Q: What surface does this nanobody cover on its target, a helix-turn-helix protein from Rhodobacterales?

Target: MDVFSNAAQPSGMKKLVAAAILSPEMHPDRVGERITAIRETLSMTKAAFADSIALDRSTLTKVEAGTKGLDIAMGAKIADLYGIGLDFIYRGILSDAPLEIRAALAENMHAARTAKVAARLAPKEH

Starting nanobody: DVQLVESGGGLVQPGGSLRLSCAASESIASINIMAWYRQGPGEQRELVAVINLRGLTAYADSVKGRFTISRDNAKNMVYLLMSNLRPEDTAVYYCNRPPPKPWGQGTQVTVSS

A model of the two together, with the target as the first chain:
Amino acid sequence: MDVFSNAAQPSGMKKLVAAAILSPEMHPDRVGERITAIRETLSMTKAAFADSIALDRSTLTKVEAGTKGLDIAMGAKIADLYGIGLDFIYRGILSDAPLEIRAALAENMHAARTAKVAARLAPKEH
Amino acid sequence: DVQLVESGGGLVQPGGSLRLSCAASESIASINIMAWYRQGPGEQRELVAVINLRGLTAYADSVKGRFTISRDNAKNMVYLLMSNLRPEDTAVYYCNRPPPKPWGQGTQVTVSS
């Protein structure tokens, strides 16, 4: 487990405690899976989704892949436009998404995670 | 299950205007996102515009400044006002809500001189 610096002035003991409190759901891999699930639930291409929230298309690809974190301002745009709350986006709290799309989000979230795991385990071609 | 019926398409010259209508069979007052999509010849269906219950909108880059989505929750209607139409706007236009319900027949818009 990596030790992370805490913004508080006191030193390493509080940094270690803060790092231990952070939820794995906030990891960019997990956030990216939920962003993919949102886009699939809305039946949008990456281009259309990125355009709707004024996000660069290549940045969206990195966010969905988990190689770049989602900026909070972009998360707020998603929440404002689509009604999908920040607690779903960053913490995986399904009840912070509209009731009418929760089942689809859950299914697409599971599918996104399964596909990512399968891609990591796929054998190398000849 | 909500049924959505599109109308208002037709043949129009470049630079012209059309207003598309989407009539819902049930109340849309509790449906956060309503959206218009279109599908041109040989193309994938693409999002054109969205509107939420708060009146916030977003548009595909190709139609920004020319198209306006609106909704009238009291009449269970969603509209797409299309101005300054171009030949590339030729498509079948569809109204839907996420997660998309079965697509309706759509309404054909043809922009040709």

A: It covers the target's helical residues L42, S52, D80, L81 and Y82, along with loop residues including S43, M44 and E100. The patch mixes hydrophobic side chains with acidic ones. Numbering runs sequentially along each chain, without an antibody scheme. All structures and binding outcomes here are computed predictions, not measurements.

Q: Substitutions are always in the nanobody, and each step is compared with the working design, the best so far. The first is N32R+L56R. N32 in CDR1 hydrogen-bonds to the backbone of target Y82, and L56 in CDR2 rests on target D80. What happens?

A: It ranks far worse, with no reliable pose. Losing the asparagine's hydrogen bond may matter in this setting, but the two effects cannot be separated.

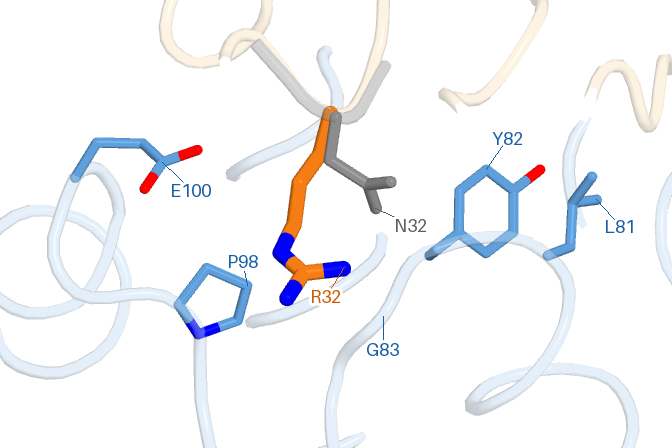
N32R beside target L81, Y82, G83, P98 and E100, with the old side chain gray, the new one orange and the target blue. The close-ups each come from a single predicted structure, whose polar contacts are dashed; the text goes by what most predictions agree on, which may be fewer bonds.

Q: What about N32G+N52G+P99K+P100M? Besides N32's bond, N52 in CDR2 hydrogen-bonds to the backbone of target D80 and L81. In CDR3, P99 contacts target I101 and A104, and P100 contacts target S43.

A: The modelled interaction gets much weaker, and the placement is uncertain. Glycines cannot make side-chain hydrogen bonds, and removing two prolines probably loosens CDR3.

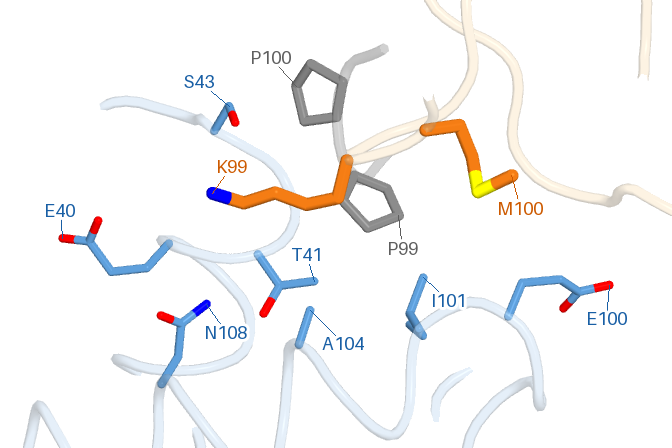
P99K and P100M near target T41, S43, I101 and A104.

Q: And I33L+L56R? I33 in CDR1 lies against target Y82, and L56 against target D80.

A: That ranks worse, without a dependable pose. L56R has now appeared in two setbacks, though never alone, so its part is unclear.

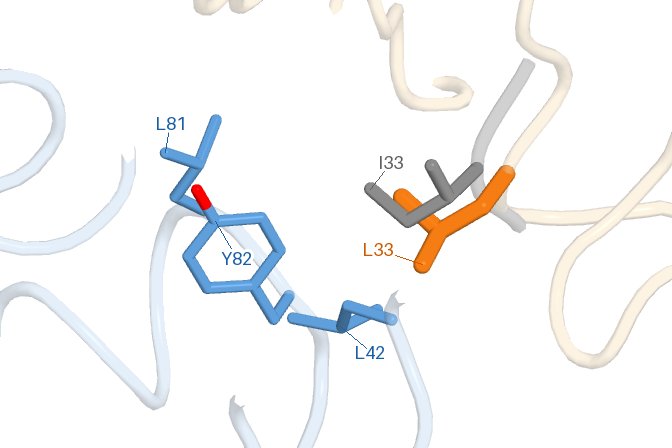
I33L with target L42, L81 and Y82.

Q: Next is I31H+N52W. I31 only grazes target E100, while N52 bonds to the backbone of target D80 and L81.

A: It ranks much worse, and no clear binding mode emerges. Tryptophan is probably unable to reproduce the close polar fit of a small amide.

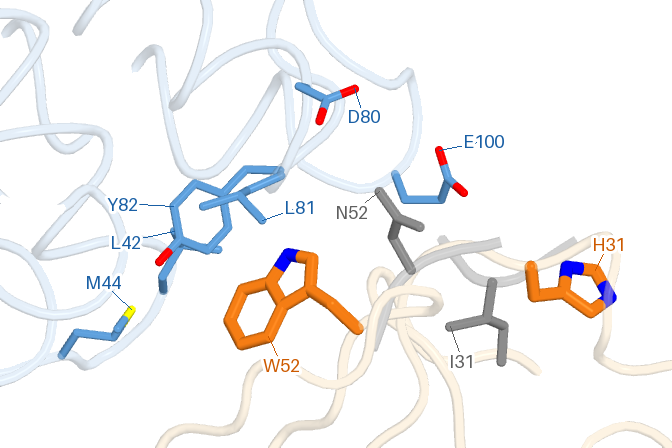
N52W and I31H with target residues including D80, L81, Y82 and E100.

Q: How does S30N+N52M+T57F+P98I fare? S30 brushes target E100, T57 brushes target L81, N52 makes its backbone bonds, and the nanobody's P98 sits on target L42.

A: The modelled interaction weakens sharply, leaving the pose in doubt. Methionine cannot donate N52's hydrogen bonds, a plausible cause among several.

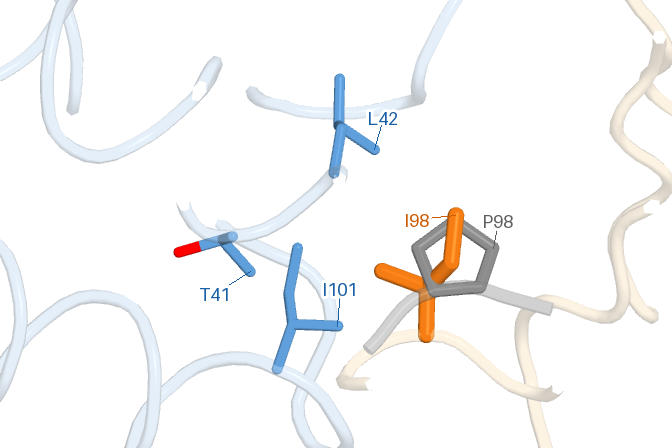
P98I near target T41, L42 and I101.

Q: What of I33L+P98L, where I33 contacts target Y82 and the nanobody's P98 contacts target L42?

A: It ranks far better and becomes the working design. L33 still lies on target Y82, L98 only skims target L42 and Y82, and P99 loses target A104. These contacts do not explain the gain. Leucines may fit this hydrophobic patch more comfortably, but neither earns the credit alone.

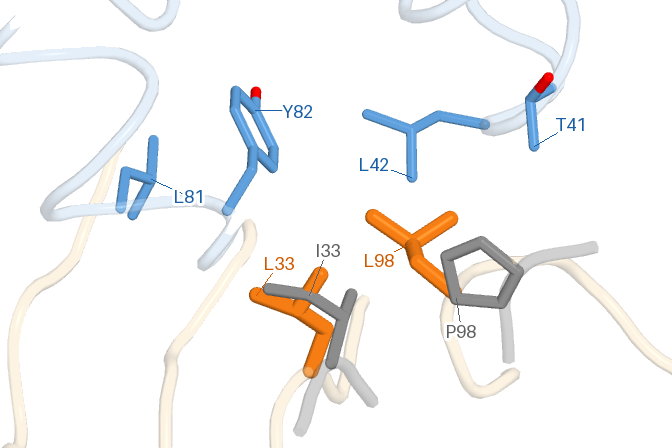
I33L and P98L with target T41, L42, L81 and Y82.

Q: On that background comes S30N+L56R. S30 has no lasting contact, and L56 rests on target D80.

A: This one ranks worse. N30 makes no lasting contact either, while R56 keeps the packing and adds a salt bridge to target D80. An attractive charge pair evidently does not guarantee a gain, and the contacts leave the loss unexplained.

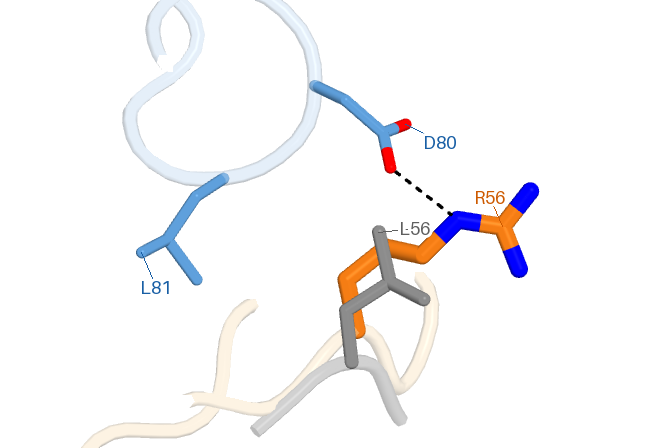
L56R beside target D80 and L81.

Q: And N32R+L53N+L56R+K101G? By now N32 only brushes target L81, Y82 and G83. L56 lies on target D80, and neither L53 nor K101 has a steady contact.

A: The modelled interaction gets stronger, and all four substitutions join the working design. R32 lies against the target's P98 and forms a salt bridge with target E100, while R56 packs and pairs with target D80. N53 and G101 make no steady contact. Elsewhere, the nanobody's L47, L98 and P99 gain target A48, M44 and L42 respectively, while R97 loses its bridge to target E100 and P99 leaves target I101.

The arginines plausibly suit the two acidic sites. The same pair ranked far worse in the first step, so context matters, perhaps because N32 no longer has a hydrogen bond to lose.

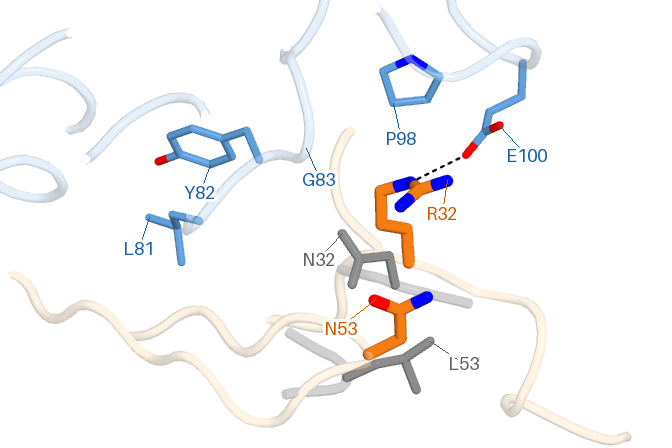
N32R and L53N with target L81, Y82, G83, P98 and E100.

Q: What does A58I+P99L do? A58 in CDR2 sits against target S52 and L81, and P99 against target L42.

A: It ranks far worse and has no trustworthy pose. Isoleucine may crowd a space sized for alanine, and leucine lacks proline's backbone constraint.

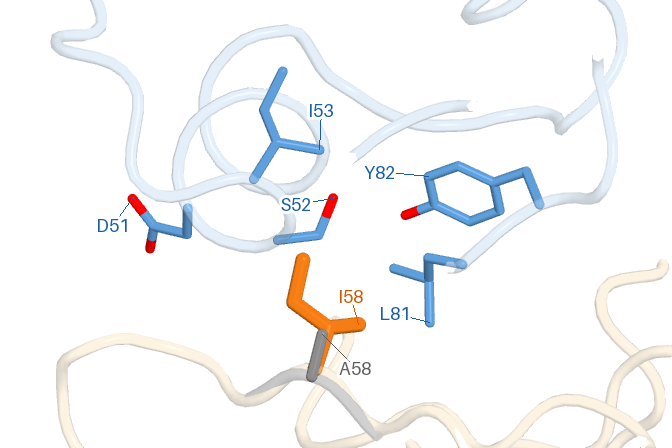
A58I laid onto the earlier design's pose, near target D51, S52, L81 and Y82.

Q: Then L33K+R56F+L98I+P99F? The old residues contact target Y82, D80, M44 and L42, in that order.

A: The modelled interaction is far weaker, with the docking unresolved. Likely costs include a charge placed at a hydrophobic contact and the lost salt bridge to target D80.

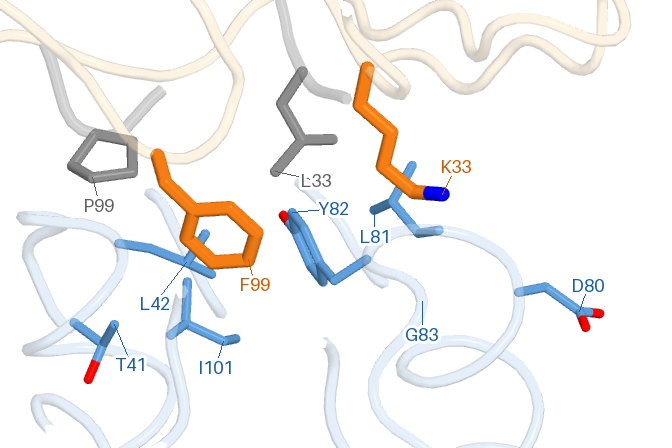
P99F and L33K with target residues including L42, L81 and Y82.

Q: How about R32I+T57K? R32 lies on the target's P98 and pairs with target E100, and T57 scarcely reaches target L81.

A: The design ranks much worse. I32 keeps the packing but cannot form the salt bridge, and K57 still only grazes target L81. R97 regains target E100 and P99 regains target I101, without rescuing the result. This suggests that charge at position 32 is useful, though K57 could share the blame.

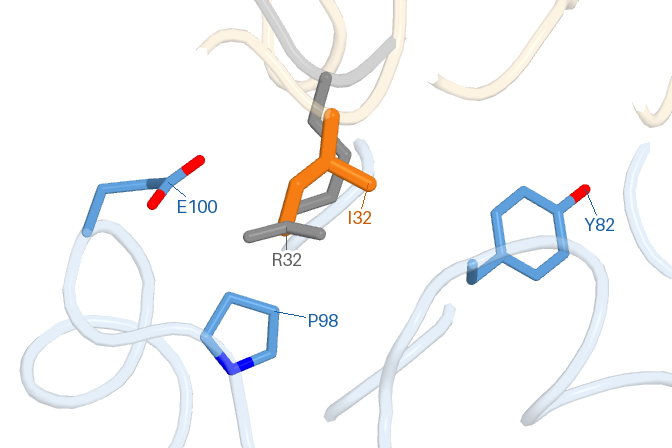
R32I with target Y82, P98 and E100.

Q: And R32Y+L33T+L98P+P99A? R32 contacts the target's P98 and E100, while L33, L98 and P99 touch target Y82, M44 and L42 respectively.

A: It ranks far worse. Y32 hydrogen-bonds to the backbone of target D80 and packs on target D80, Y82 and G83. T33 bonds to target L81's backbone and keeps target Y82. The restored proline touches target L42 and M44, but A99 makes only glancing contacts. The nanobody's Y37 gains a bond to target L42's backbone, and P100 gains target T41 and A104, while N52 loses its bond to target L81. The new contacts apparently cannot make up for what is lost, including R32's salt bridge.

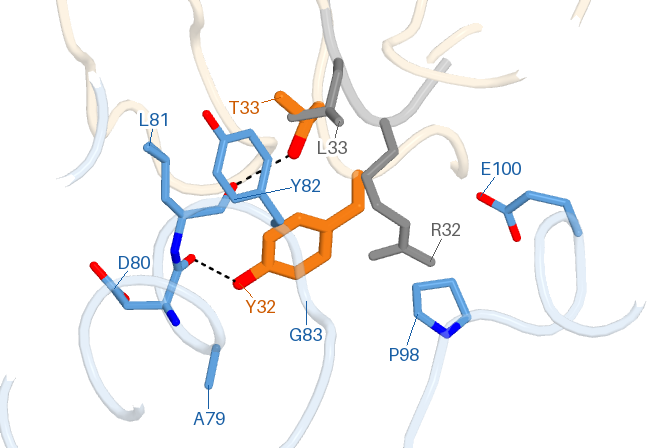
R32Y and L33T with target residues including D80, L81, Y82 and E100.

Q: What follows from S30G+I31V+L33T+R56K? S30 and I31 have no steady contacts, L33 lies on target Y82, and R56 packs and pairs with target D80.

A: The modelled interaction weakens greatly. G30 and V31 remain out of steady contact. T33 loses target Y82 and merely brushes target L81, while K56 keeps the salt bridge without the packing. Preserving charge seems insufficient when the close fit goes.

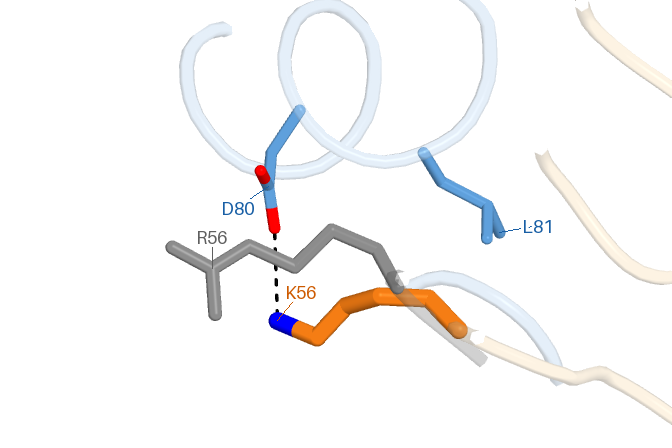
R56K beside target D80 and L81.

Q: Now R56Y+P99V, where R56 pairs with target D80 and P99 rests on target L42?

A: It ranks far worse, with no convincing placement. Tyrosine has no positive charge for the aspartate, and valine may not preserve the loop's shape.

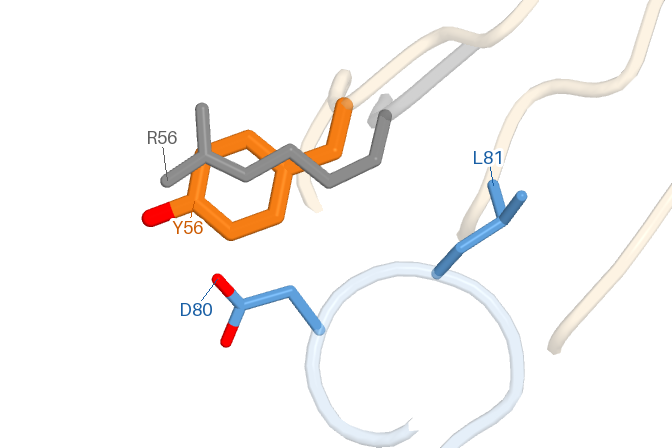
R56Y beside target D80 and L81.

Q: What about L33F+R56S+P99V+P100A? L33, R56 and P99 contact target Y82, D80 and L42, and P100 skims target L42 and S43.

A: A much weaker interaction is modelled, and the pose is unreliable. Serine removes the salt bridge, phenylalanine may be too bulky, and CDR3 probably becomes more flexible.

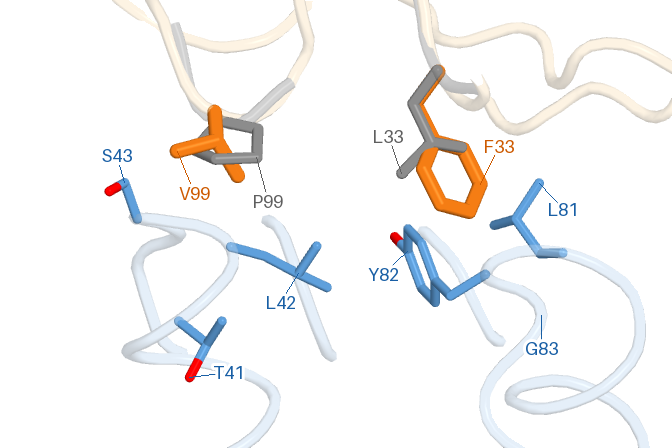
L33F and P99V laid onto the earlier design's pose, near target L42, S43, L81 and Y82.

Q: And R32N+R56S+Y59K+P99Y? R32 and R56 pair with target E100 and D80, Y59 grazes target D51, and P99 touches target L42.

A: This ranks far worse, without a settled pose. Giving up both salt bridges is a likely cost, and a lysine that might reach target D51 brings no apparent rescue.

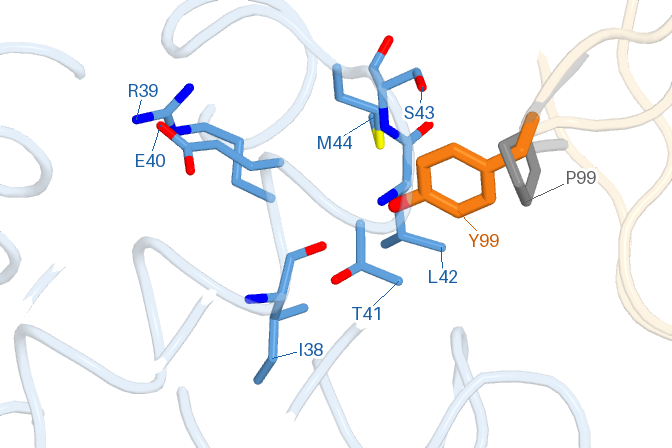
P99Y laid onto the earlier design's pose, near target T41, L42, S43 and M44.

Q: How does R54D+R56L+T57F+P99N rank? R54 and R56 both form salt bridges with target D80, and R54 also bonds to its backbone. T57 brushes target L81, and P99 lies on target L42.

A: Far worse, and its position on the target is uncertain. Both positive partners of target D80 disappear, and the new aspartate probably repels it.

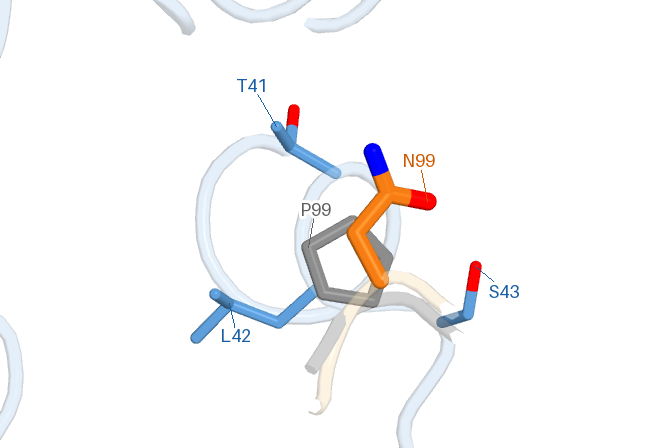
P99N laid onto the earlier design's pose, near target T41, L42 and S43.

Q: What of L33Y+V50D+N52Q+R56Q? L33 contacts target Y82, V50 contacts target L81, N52 bonds to the backbone of target D80 and L81, and R56 pairs with target D80.

A: The modelled interaction gets far weaker, with no credible pose. Burying aspartate against leucine is likely costly, and glutamine's extra length may misplace the amide at position 52.

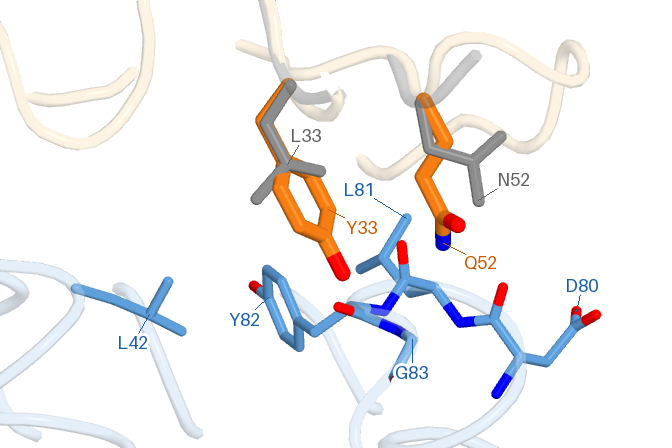
L33Y and N52Q laid onto the earlier design's pose, near target D80, L81 and Y82.

Q: And L98F+P99L, where L98 sits on target M44 and P99 on target L42?

A: It ranks much worse, and the pose cannot be trusted. Both new residues are hydrophobic, so shape or loop geometry is the more likely problem.

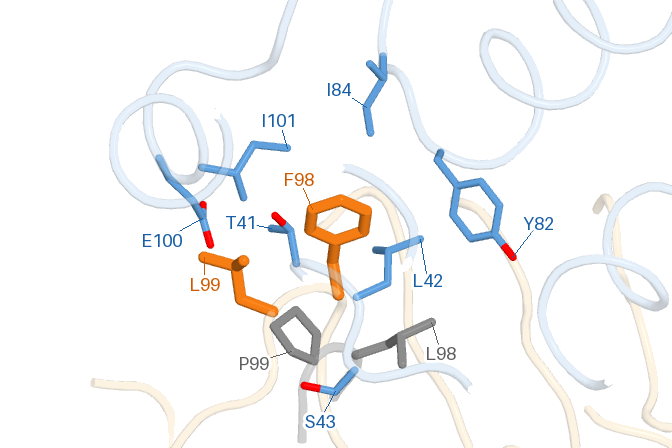
L98F and P99L with target residues including T41, L42, S43 and Y82.

Q: Which design comes out best overall?

A: The one carrying N32R+I33L+L53N+L56R+P98L+K101G, which ranks far better than the start and has a confidently predicted interface.

Final nanobody: DVQLVESGGGLVQPGGSLRLSCAASESIASIRLMAWYRQGPGEQRELVAVINNRGRTAYADSVKGRFTISRDNAKNMVYLLMSNLRPEDTAVYYCNRLPPGPWGQGTQVTVSS

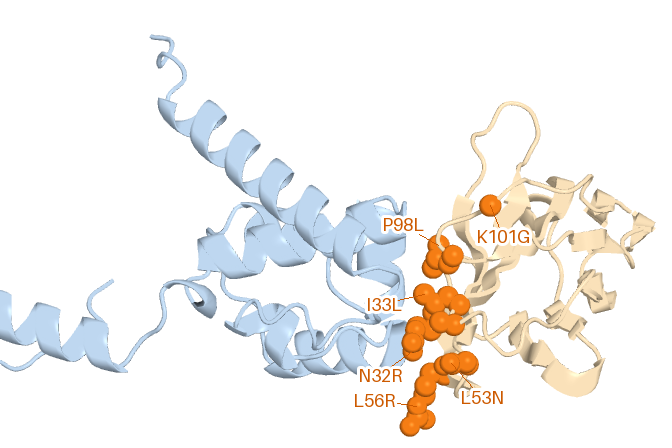
The final complex, with the target pale blue, the nanobody pale orange and side chains that differ from the start as orange spheres.

Q: So what does this target want from a binder?

A: The predictions favor close hydrophobic packing flanked by arginines. The nanobody's L33 covers target Y82, V50 and the small A58 meet target L81, L98 meets target M44, and P99 meets target L42. Framework L47 adds packing on target A48. For the target's acids, they favor R32 at E100 and both R54 and R56 at D80, with N52's short amide bonding to the backbone of target D80 and L81.

They disfavor charges or bulky aromatics at the hydrophobic contacts, removing those arginines from the finished interface, and replacing N52 or P99. Every variant that changes either of those two ranks far worse. Since substitutions always come in groups, these preferences are inferences, and the same substitution can fare differently in another combination.